User: A phenylalanine on one helix of my target, a DUF3293 domain-containing protein from Alcaligenes, sits amid the residues facing a 75-residue minibinder.

Target: MSTQKDLPAALSHAFEKAIYRIHSPKGDMDVRIGQLNRPLNQLLEQENSRGAAILTACNPGAQICSRAFNDAVQESLLRDLQKLDLRWWPAVNLDPKGKWPDEPSLLVLDISLQQARWQARLFKQLAFVYIPLNGKPQLHQVQQRLPVSDQAASNSPVPF

Starting binder: MLSEEAYEKFKKFFVEPTKELLKDMSPPEQKIRIKEWFDGFYEKFQEQGNDIEFTEEDKESFVESVMEEINLSNR

Folding the sequences together gives this model.
């Protein structure tokens, strides 16, 4: 199959309605898509952060995985962030309807949109959250790389 | 060295999700990531009380078999 589907509406809605709880140094903050979070923006400014992303390596492809697997890939994401010299605060993605389990995540300070997208794509995440300084949190969908058998669809199908 | 039960748990909880992550990576990157994720997963798997022992030879053989499976399925 050579086509990459857009994010299903039900899944997109779930990501839009999720609560992204940040365990910041100043206490817990609940981030919601499209809603300005003044305390978080103040902290980002204090940290000289030009923006932030909420990223996870857990549950690739939106397929629920075991805790042991999610811990392993989350540690891998943390090592990537360390190599990029990026700071982070622990976070958790919450489903207010309770249909999805709590999902460990990270608020990553001063990461560019392109860096965040690359990390999300690497760990096969279908979406991630980007928070511009003094802006509203934005949900960004991640297009997956096309299979090799569909060589005519992209001018750079292999990232390495 | 692996019991049938332990192997089936490893296949379900580690191999299957790992295949999805790795299918678009080059073989050298696959090898680096599999080893990294194996070590992390194995540590947590043992902490959960699973009675499984991997020698370094077992790990190396396992990594190569996962890479072979992924690359055959990508053809």
């Amino acid at each position: 199959m050579s086509t990459q589907k857009d994010l299903p509406a039900a899944l997109s809605h779930a990501f839009e309605k999720a609560i992204y709880r940040i365990h910041s140094p100043k206490g817990d903050m609940d981030v919601r898509i499209g809603q300005l979070n003044r305390p978080l923006n103040q902290l980002l400014e204090q940290e000289n952060s030009r923006g932030a992303a909420i990223l996870t390596a857990c549950n690739p492809g939106a397929q629920i995985c075991s805790r042991a697997f999610n811990d392993a890939v989350q540690e891998s994401l943390l090592r990537d962030l360390q190599k990029l010299d990026l700071r982070w605060w622990p976070a958790v993605n919450l489903d207010p309807k309770g249909k999805w389990p709590d999902e460990p995540s990270l608020l990553v300070l001063d990461i560019s949109l392109q860096q965040a997208r690359w990390q999300a794509r690497l760990f096969k995440q279908l979406a991630f959250v980007y928070i511009p300084l003094n802006g509203k949190p934005q949900l960004h969908q991640v297009q997956q790389r096309l299979p090799v058998s569909d060589q005519a669809a992209s001018n750079s199908p292999v990232p390495f | 060295m692996l019991s049938e039960e332990a192997y089936e748990k490893f296949k379900k909880f580690f191999v299957e999700p790992t295949k999805e992550l790795l299918k678009d990576m080059s073989p050298p990157e696959q090898k680096i990531r599999i080893k990294e994720w194996f070590d992390g997963f194995y540590e947590k798997f043992q902490e959960q009380g699973n009675d499984i022992e991997f020698t370094e030879e077992d790990k190396e053989s396992f990594v190569e078999s996962v890479m072979e499976e992924i690359n055959l399925s990508n053809r």

How do they meet?

Model: That phenylalanine is target F69, covered by binder F14, P17 and L21 from helix 1 and F41 from helix 2. Binder D24 pairs with target K124, and binder E36 with target R79. All structures and binding effects here are computational predictions, not measurements.

User: Do the binder substitutions P17A, L21R, M25L and E36M together strengthen binding?

Model: No, predicted binding gets far weaker. The pose changes: A17 and L25 lose their contacts, and R21 leaves target P60, F69, F123 and K124. M36 trades the salt bridge with target R79 for packing on P60, V73 and F123. No single substitution can be blamed.

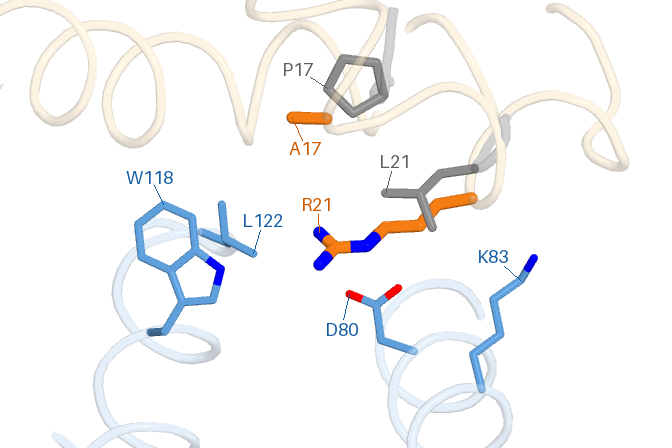
L21R and P17A near target D80, K83 and L122, with the old binder laid onto the new pose, old side chains gray, new ones orange and target residues blue. Dashes in these pictures mark polar contacts in a single prediction; the text counts only contacts that most of the models share.

User: Which way does binding move with F13Q?

Model: Sharply upward in the prediction, making this the running best. Both side chains lie against target S66 from helix 1, so the contacts don't explain the gain. A polar amide may suit that serine better than an aromatic ring.

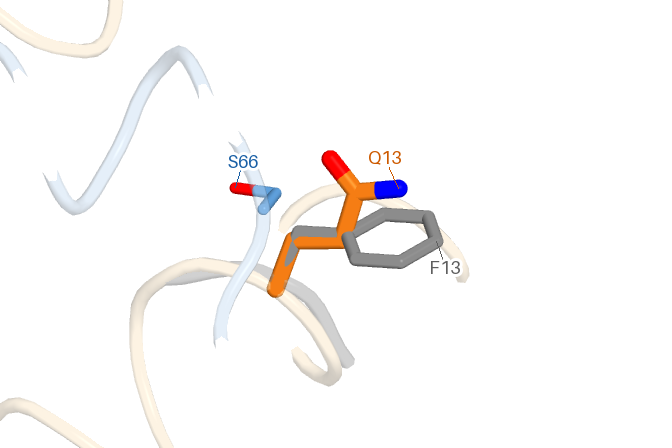
F13Q beside target S66.

User: Does adding K23I, R33K, W37L and S73A undermine the running best?

Model: No, the mutant is predicted to build on it, and all four carry forward. K33 loses the arginine's bonds to target S76 and D80, while L37 keeps only target V73. Binder positions 23 and 73 make no lasting contact. Elsewhere some contacts go, but Q13 gains a hydrogen bond to target S66, P17 reaches target C65 and E20 reaches target P60. Perhaps helix 1 seats better.

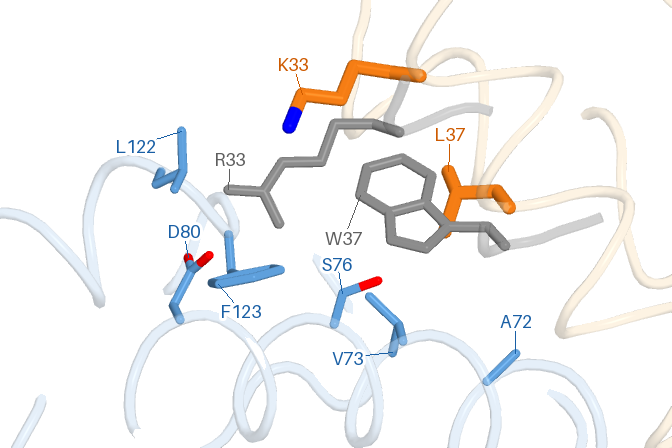
W37L and R33K near target V73, S76 and D80.

User: Is binding diminished with E47R and Q48D?

Model: No, predicted binding is enhanced, and this becomes the running best. On helix 2, E47 makes no lasting contact, whereas R47 forms a salt bridge with target D71, despite the like charge of target R67 nearby. Position 48 only grazes the target either way. The bridge is a plausible cause, though not isolated.

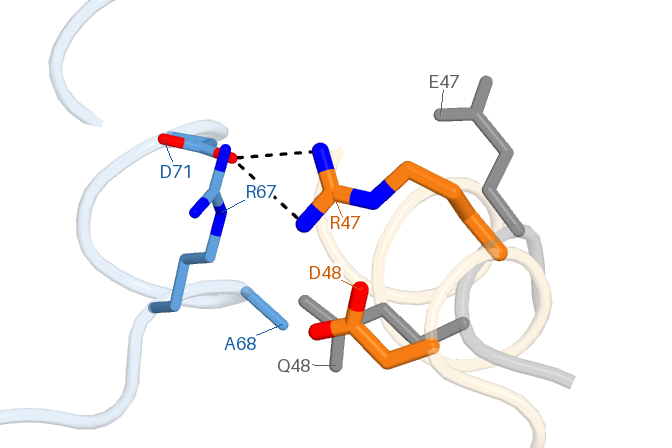
E47R and Q48D near target R67, A68 and D71.

User: After E20D and E36H, does binding go down?

Model: Yes, predicted binding drops steeply, leaving no reliable pose. In the running best, E20 rests on target P60, G61 and K124, and E36 pairs with target R79. Aspartate has less reach and histidine lacks the negative charge, so either could matter.

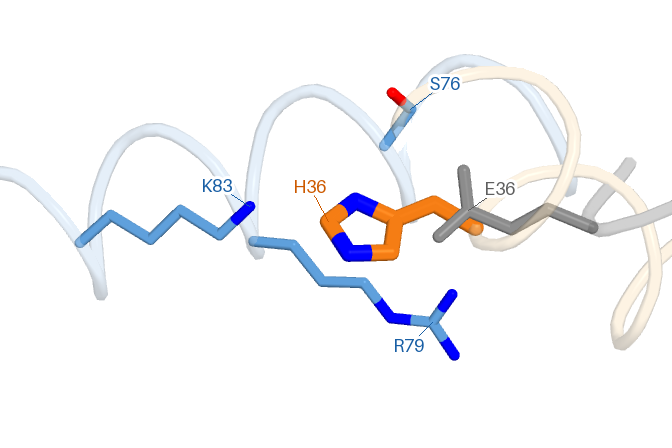
E36H near target S76, R79 and K83.

User: Does N71D in the binder strengthen binding?

Model: No, predicted binding stays about the same, so it isn't kept. This helix 3 position has no stable target contact with either side chain.

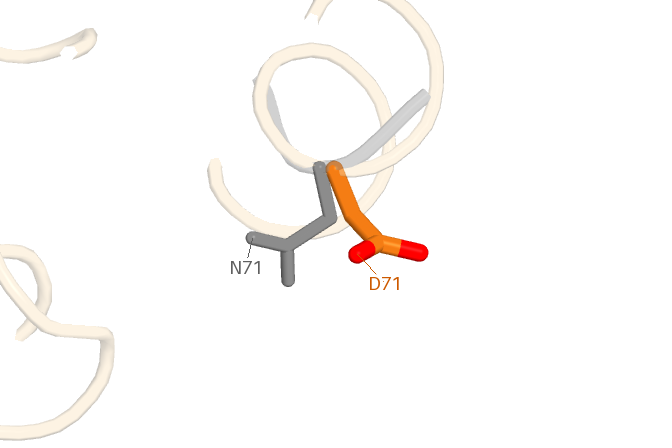
N71D, with the old binder laid onto the new pose and no target residue close enough to draw.

User: What direction does binding take with F41M?

Model: Downward: it is predicted to deteriorate. M41 still touches target A68 and F69, but binder F14 and L21 both lose F69. The rigid ring probably organizes this hydrophobic cluster better than a flexible methionine.

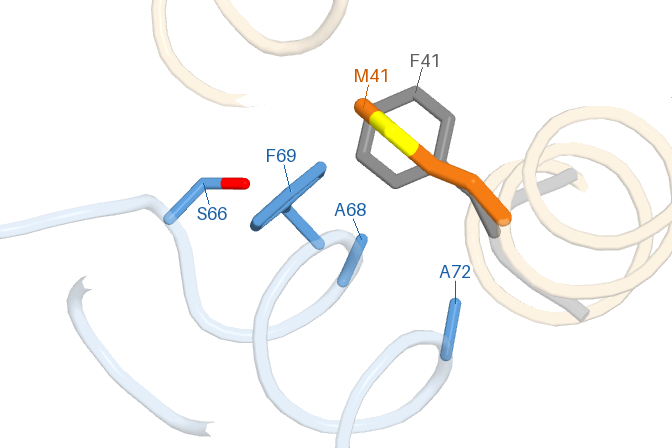
F41M near target A68, F69 and A72.

User: Do E16Q and P17N undermine the running best?

Model: Yes, severely in the prediction, and no dependable pose remains. E16 has no lasting contact, but P17 nestles against target C65 and F69, where a polar asparagine may fit poorly.

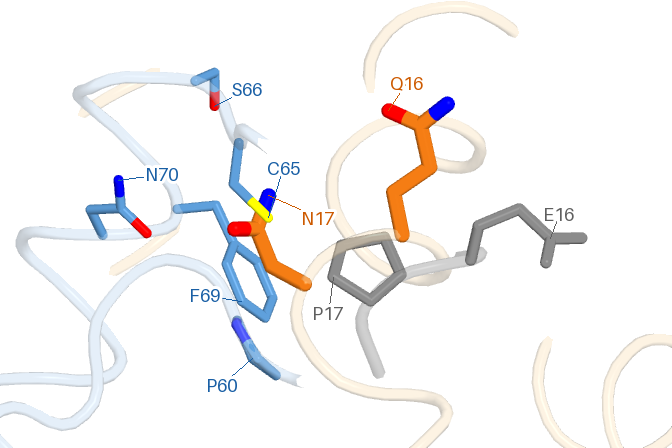
P17N and E16Q near target C65 and F69, laid onto the earlier pose.

User: Is binding diminished with M25Y and K33V?

Model: Yes, predicted binding is greatly diminished, with the pose uncertain. Neither loop residue M25 nor helix 2 residue K33 holds the target in the running best, so contacts offer no explanation.

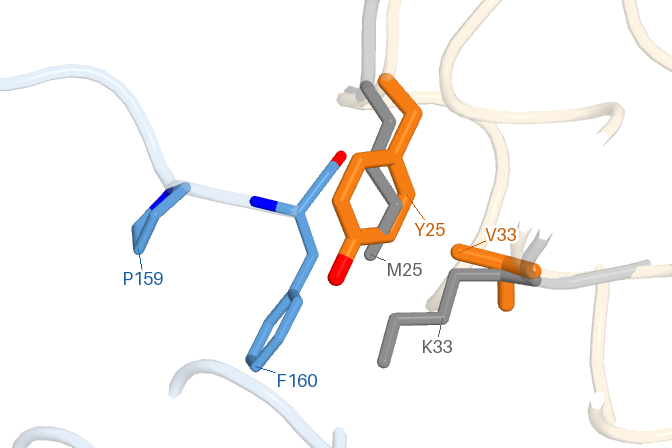
M25Y and K33V near target P159 and F160, laid onto the earlier pose.

User: Does binding fall after P17S and E36Q?

Model: Yes, it is predicted to fall a long way, without a credible pose. Serine replaces the proline ring against target C65 and F69, and glutamine removes the charge facing target R79. Their effects can't be separated.

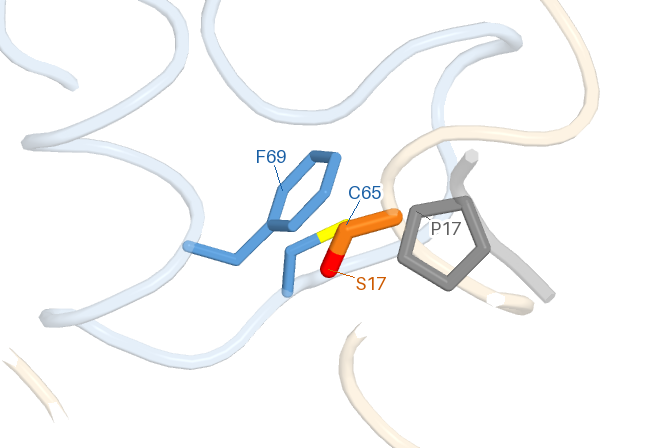
P17S near target C65 and F69, laid onto the earlier pose.

User: Do F14I, L21V, E36W and K44H strengthen binding?

Model: No, modelled binding is much weaker and the placement unreliable. F14 and L21 cover target F69, which smaller side chains may not reach. The mutant also gives up the charges that pair E36 with target R79 and K44 with target E75.

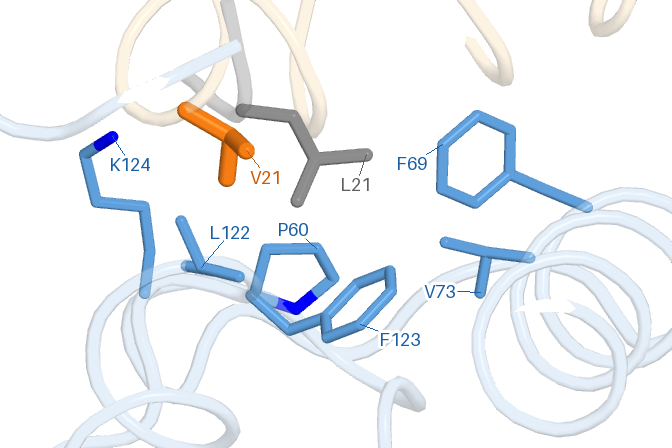
L21V near target P60, F69 and F123, laid onto the earlier pose.

User: Which way does binding go with E36H and F41L?

Model: Steeply downward in the prediction, with no settled pose. The acid facing target R79 and the ring on target A68 and F69 both go. As with methionine, leucine may be a poor stand-in for that ring.

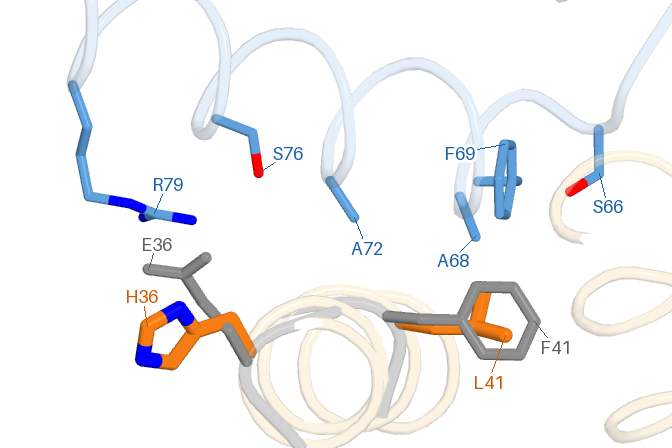
F41L and E36H near target A68, F69 and R79, laid onto the earlier pose.

User: Do E20N, E36K, F41R and F45Y undermine the running best?

Model: Yes, heavily, as modelled, and the pose is in doubt. On the earlier pose, K36 would face the like charge of target R79, and R41 would bring charge into the cluster around target F69. E20's packing is also at stake, while F45 only brushes target A68.

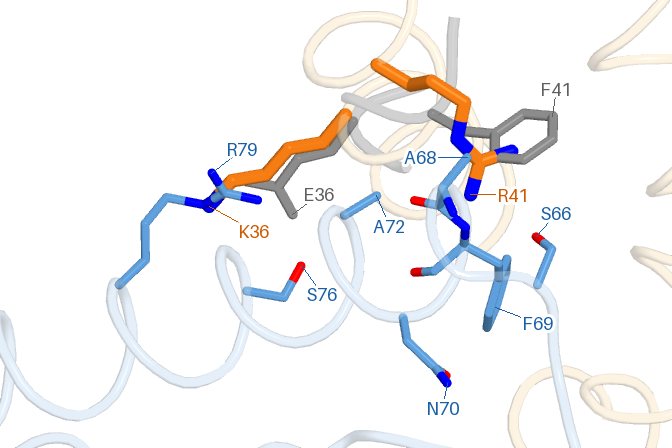
F41R and E36K near target A68, F69 and R79, laid onto the earlier pose.

User: Is binding diminished with E43R?

Model: No, predicted binding is essentially undiminished, and the running best stands. R43 adds a salt bridge to target E75 where E43 has no contact. Binder K44 already pairs with E75, so a second partner may add little.

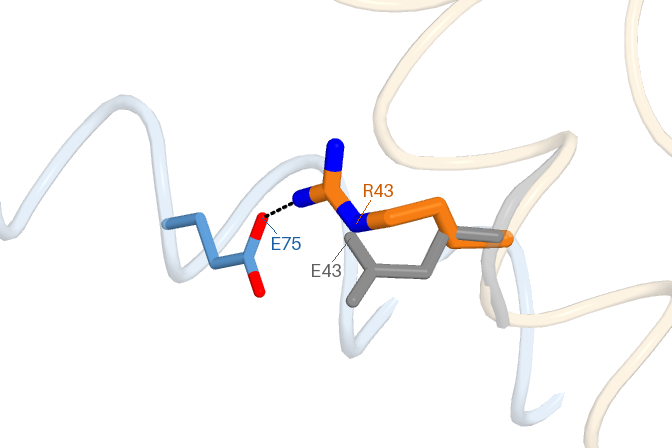
E43R beside target E75.

User: After E29M, K33V, R47N and D48S, does binding go down?

Model: Yes, far down in the prediction, with no trustworthy pose. N47 lacks the charge that pairs R47 with target D71, and the other positions have little or no contact. K33V recurs here, and valine might destabilize helix 2, but that is unproven.

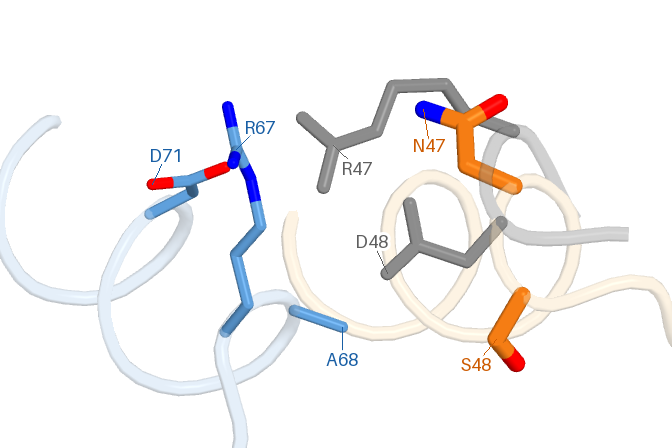
R47N and D48S near target R67, A68 and D71, laid onto the earlier pose.

User: Do T18V, E29F, K33R and L37K strengthen binding?

Model: No, computed binding is far weaker and the pose unresolved. L37 sits on target V73, a nonpolar spot that probably disfavors lysine. T18 only skims target F69, and E29 and K33 have no lasting contacts.

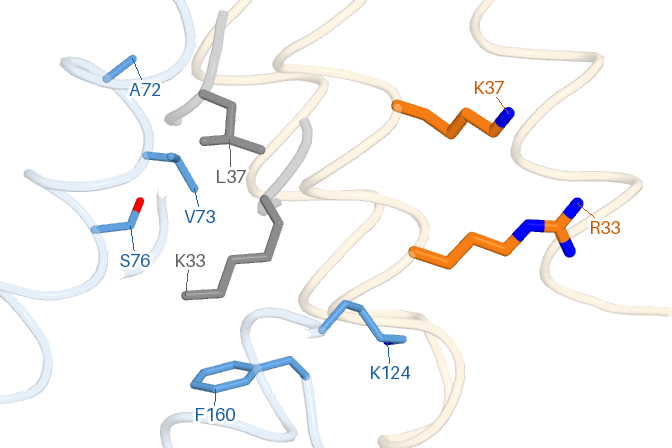
L37K and K33R near target A72, V73 and S76, laid onto the earlier pose.

User: Which way does binding move with E16Q alone?

Model: There is no real predicted change, so E16 stays. Neither side chain engages the target. This points to P17N as the likely cause of the loss when the two are combined.

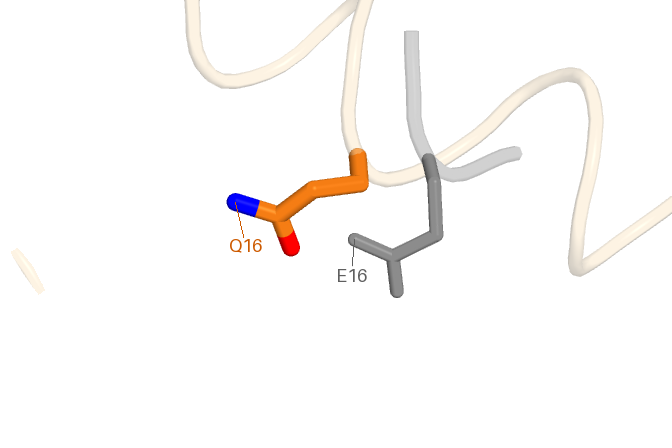
E16Q, with no target residue close enough to draw.

User: Does K33R alone undermine the running best?

Model: No, it is predicted to keep pace, and K33 stays. R33 regains its hydrogen bond to target S76 and salt bridge with target D80, while binder L21 loses target F69 and other contacts shift. Those gains and losses may cancel.

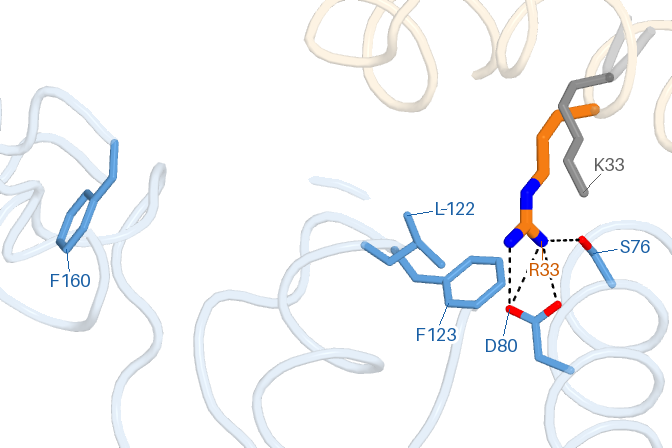
K33R near target S76 and D80.

User: Which design comes out best overall, and what does this target want?

Model: The best carries F13Q, K23I, R33K, W37L, S73A, E47R and Q48D. It is predicted to bind far better than the start, with a confidently modelled interface.

Final binder: MLSEEAYEKFKKQFVEPTKELLIDMSPPEQKIKIKELFDGFYEKFQRDGNDIEFTEEDKESFVESVMEEINLANR

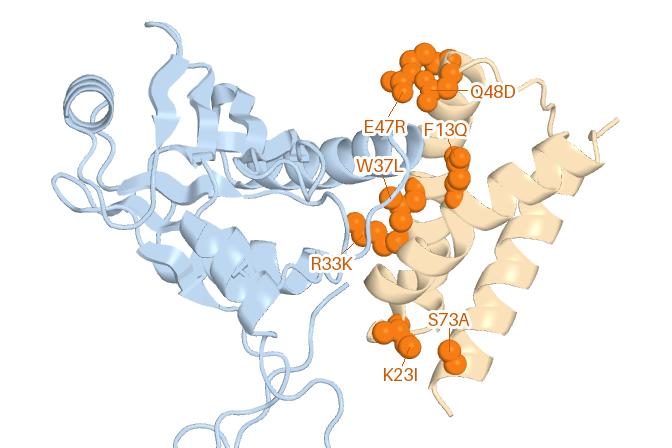
The final complex, with the target pale blue, the binder pale orange and side chains that differ from the start as orange spheres.

The predictions favor a nonpolar cluster around target F69, made of binder F14, P17, L21 and F41, with L37 alongside on target V73. The aromatic ring at 41 is supported by a single substitution, as is polar Q13 against target S66.

Around that core, they favor complementary charges: binder D24 with target K124, E36 with R79, K44 with E75 and R47 with D71, plus E20 along the target's P60 loop. Extra salt bridges from binder positions 33 or 43 bring no predicted gain.

They argue against shrinking the core side chains or making them polar or charged, and against replacing E36. Every mutant lacking that glutamate fares far worse in the predictions, though each also carries other substitutions.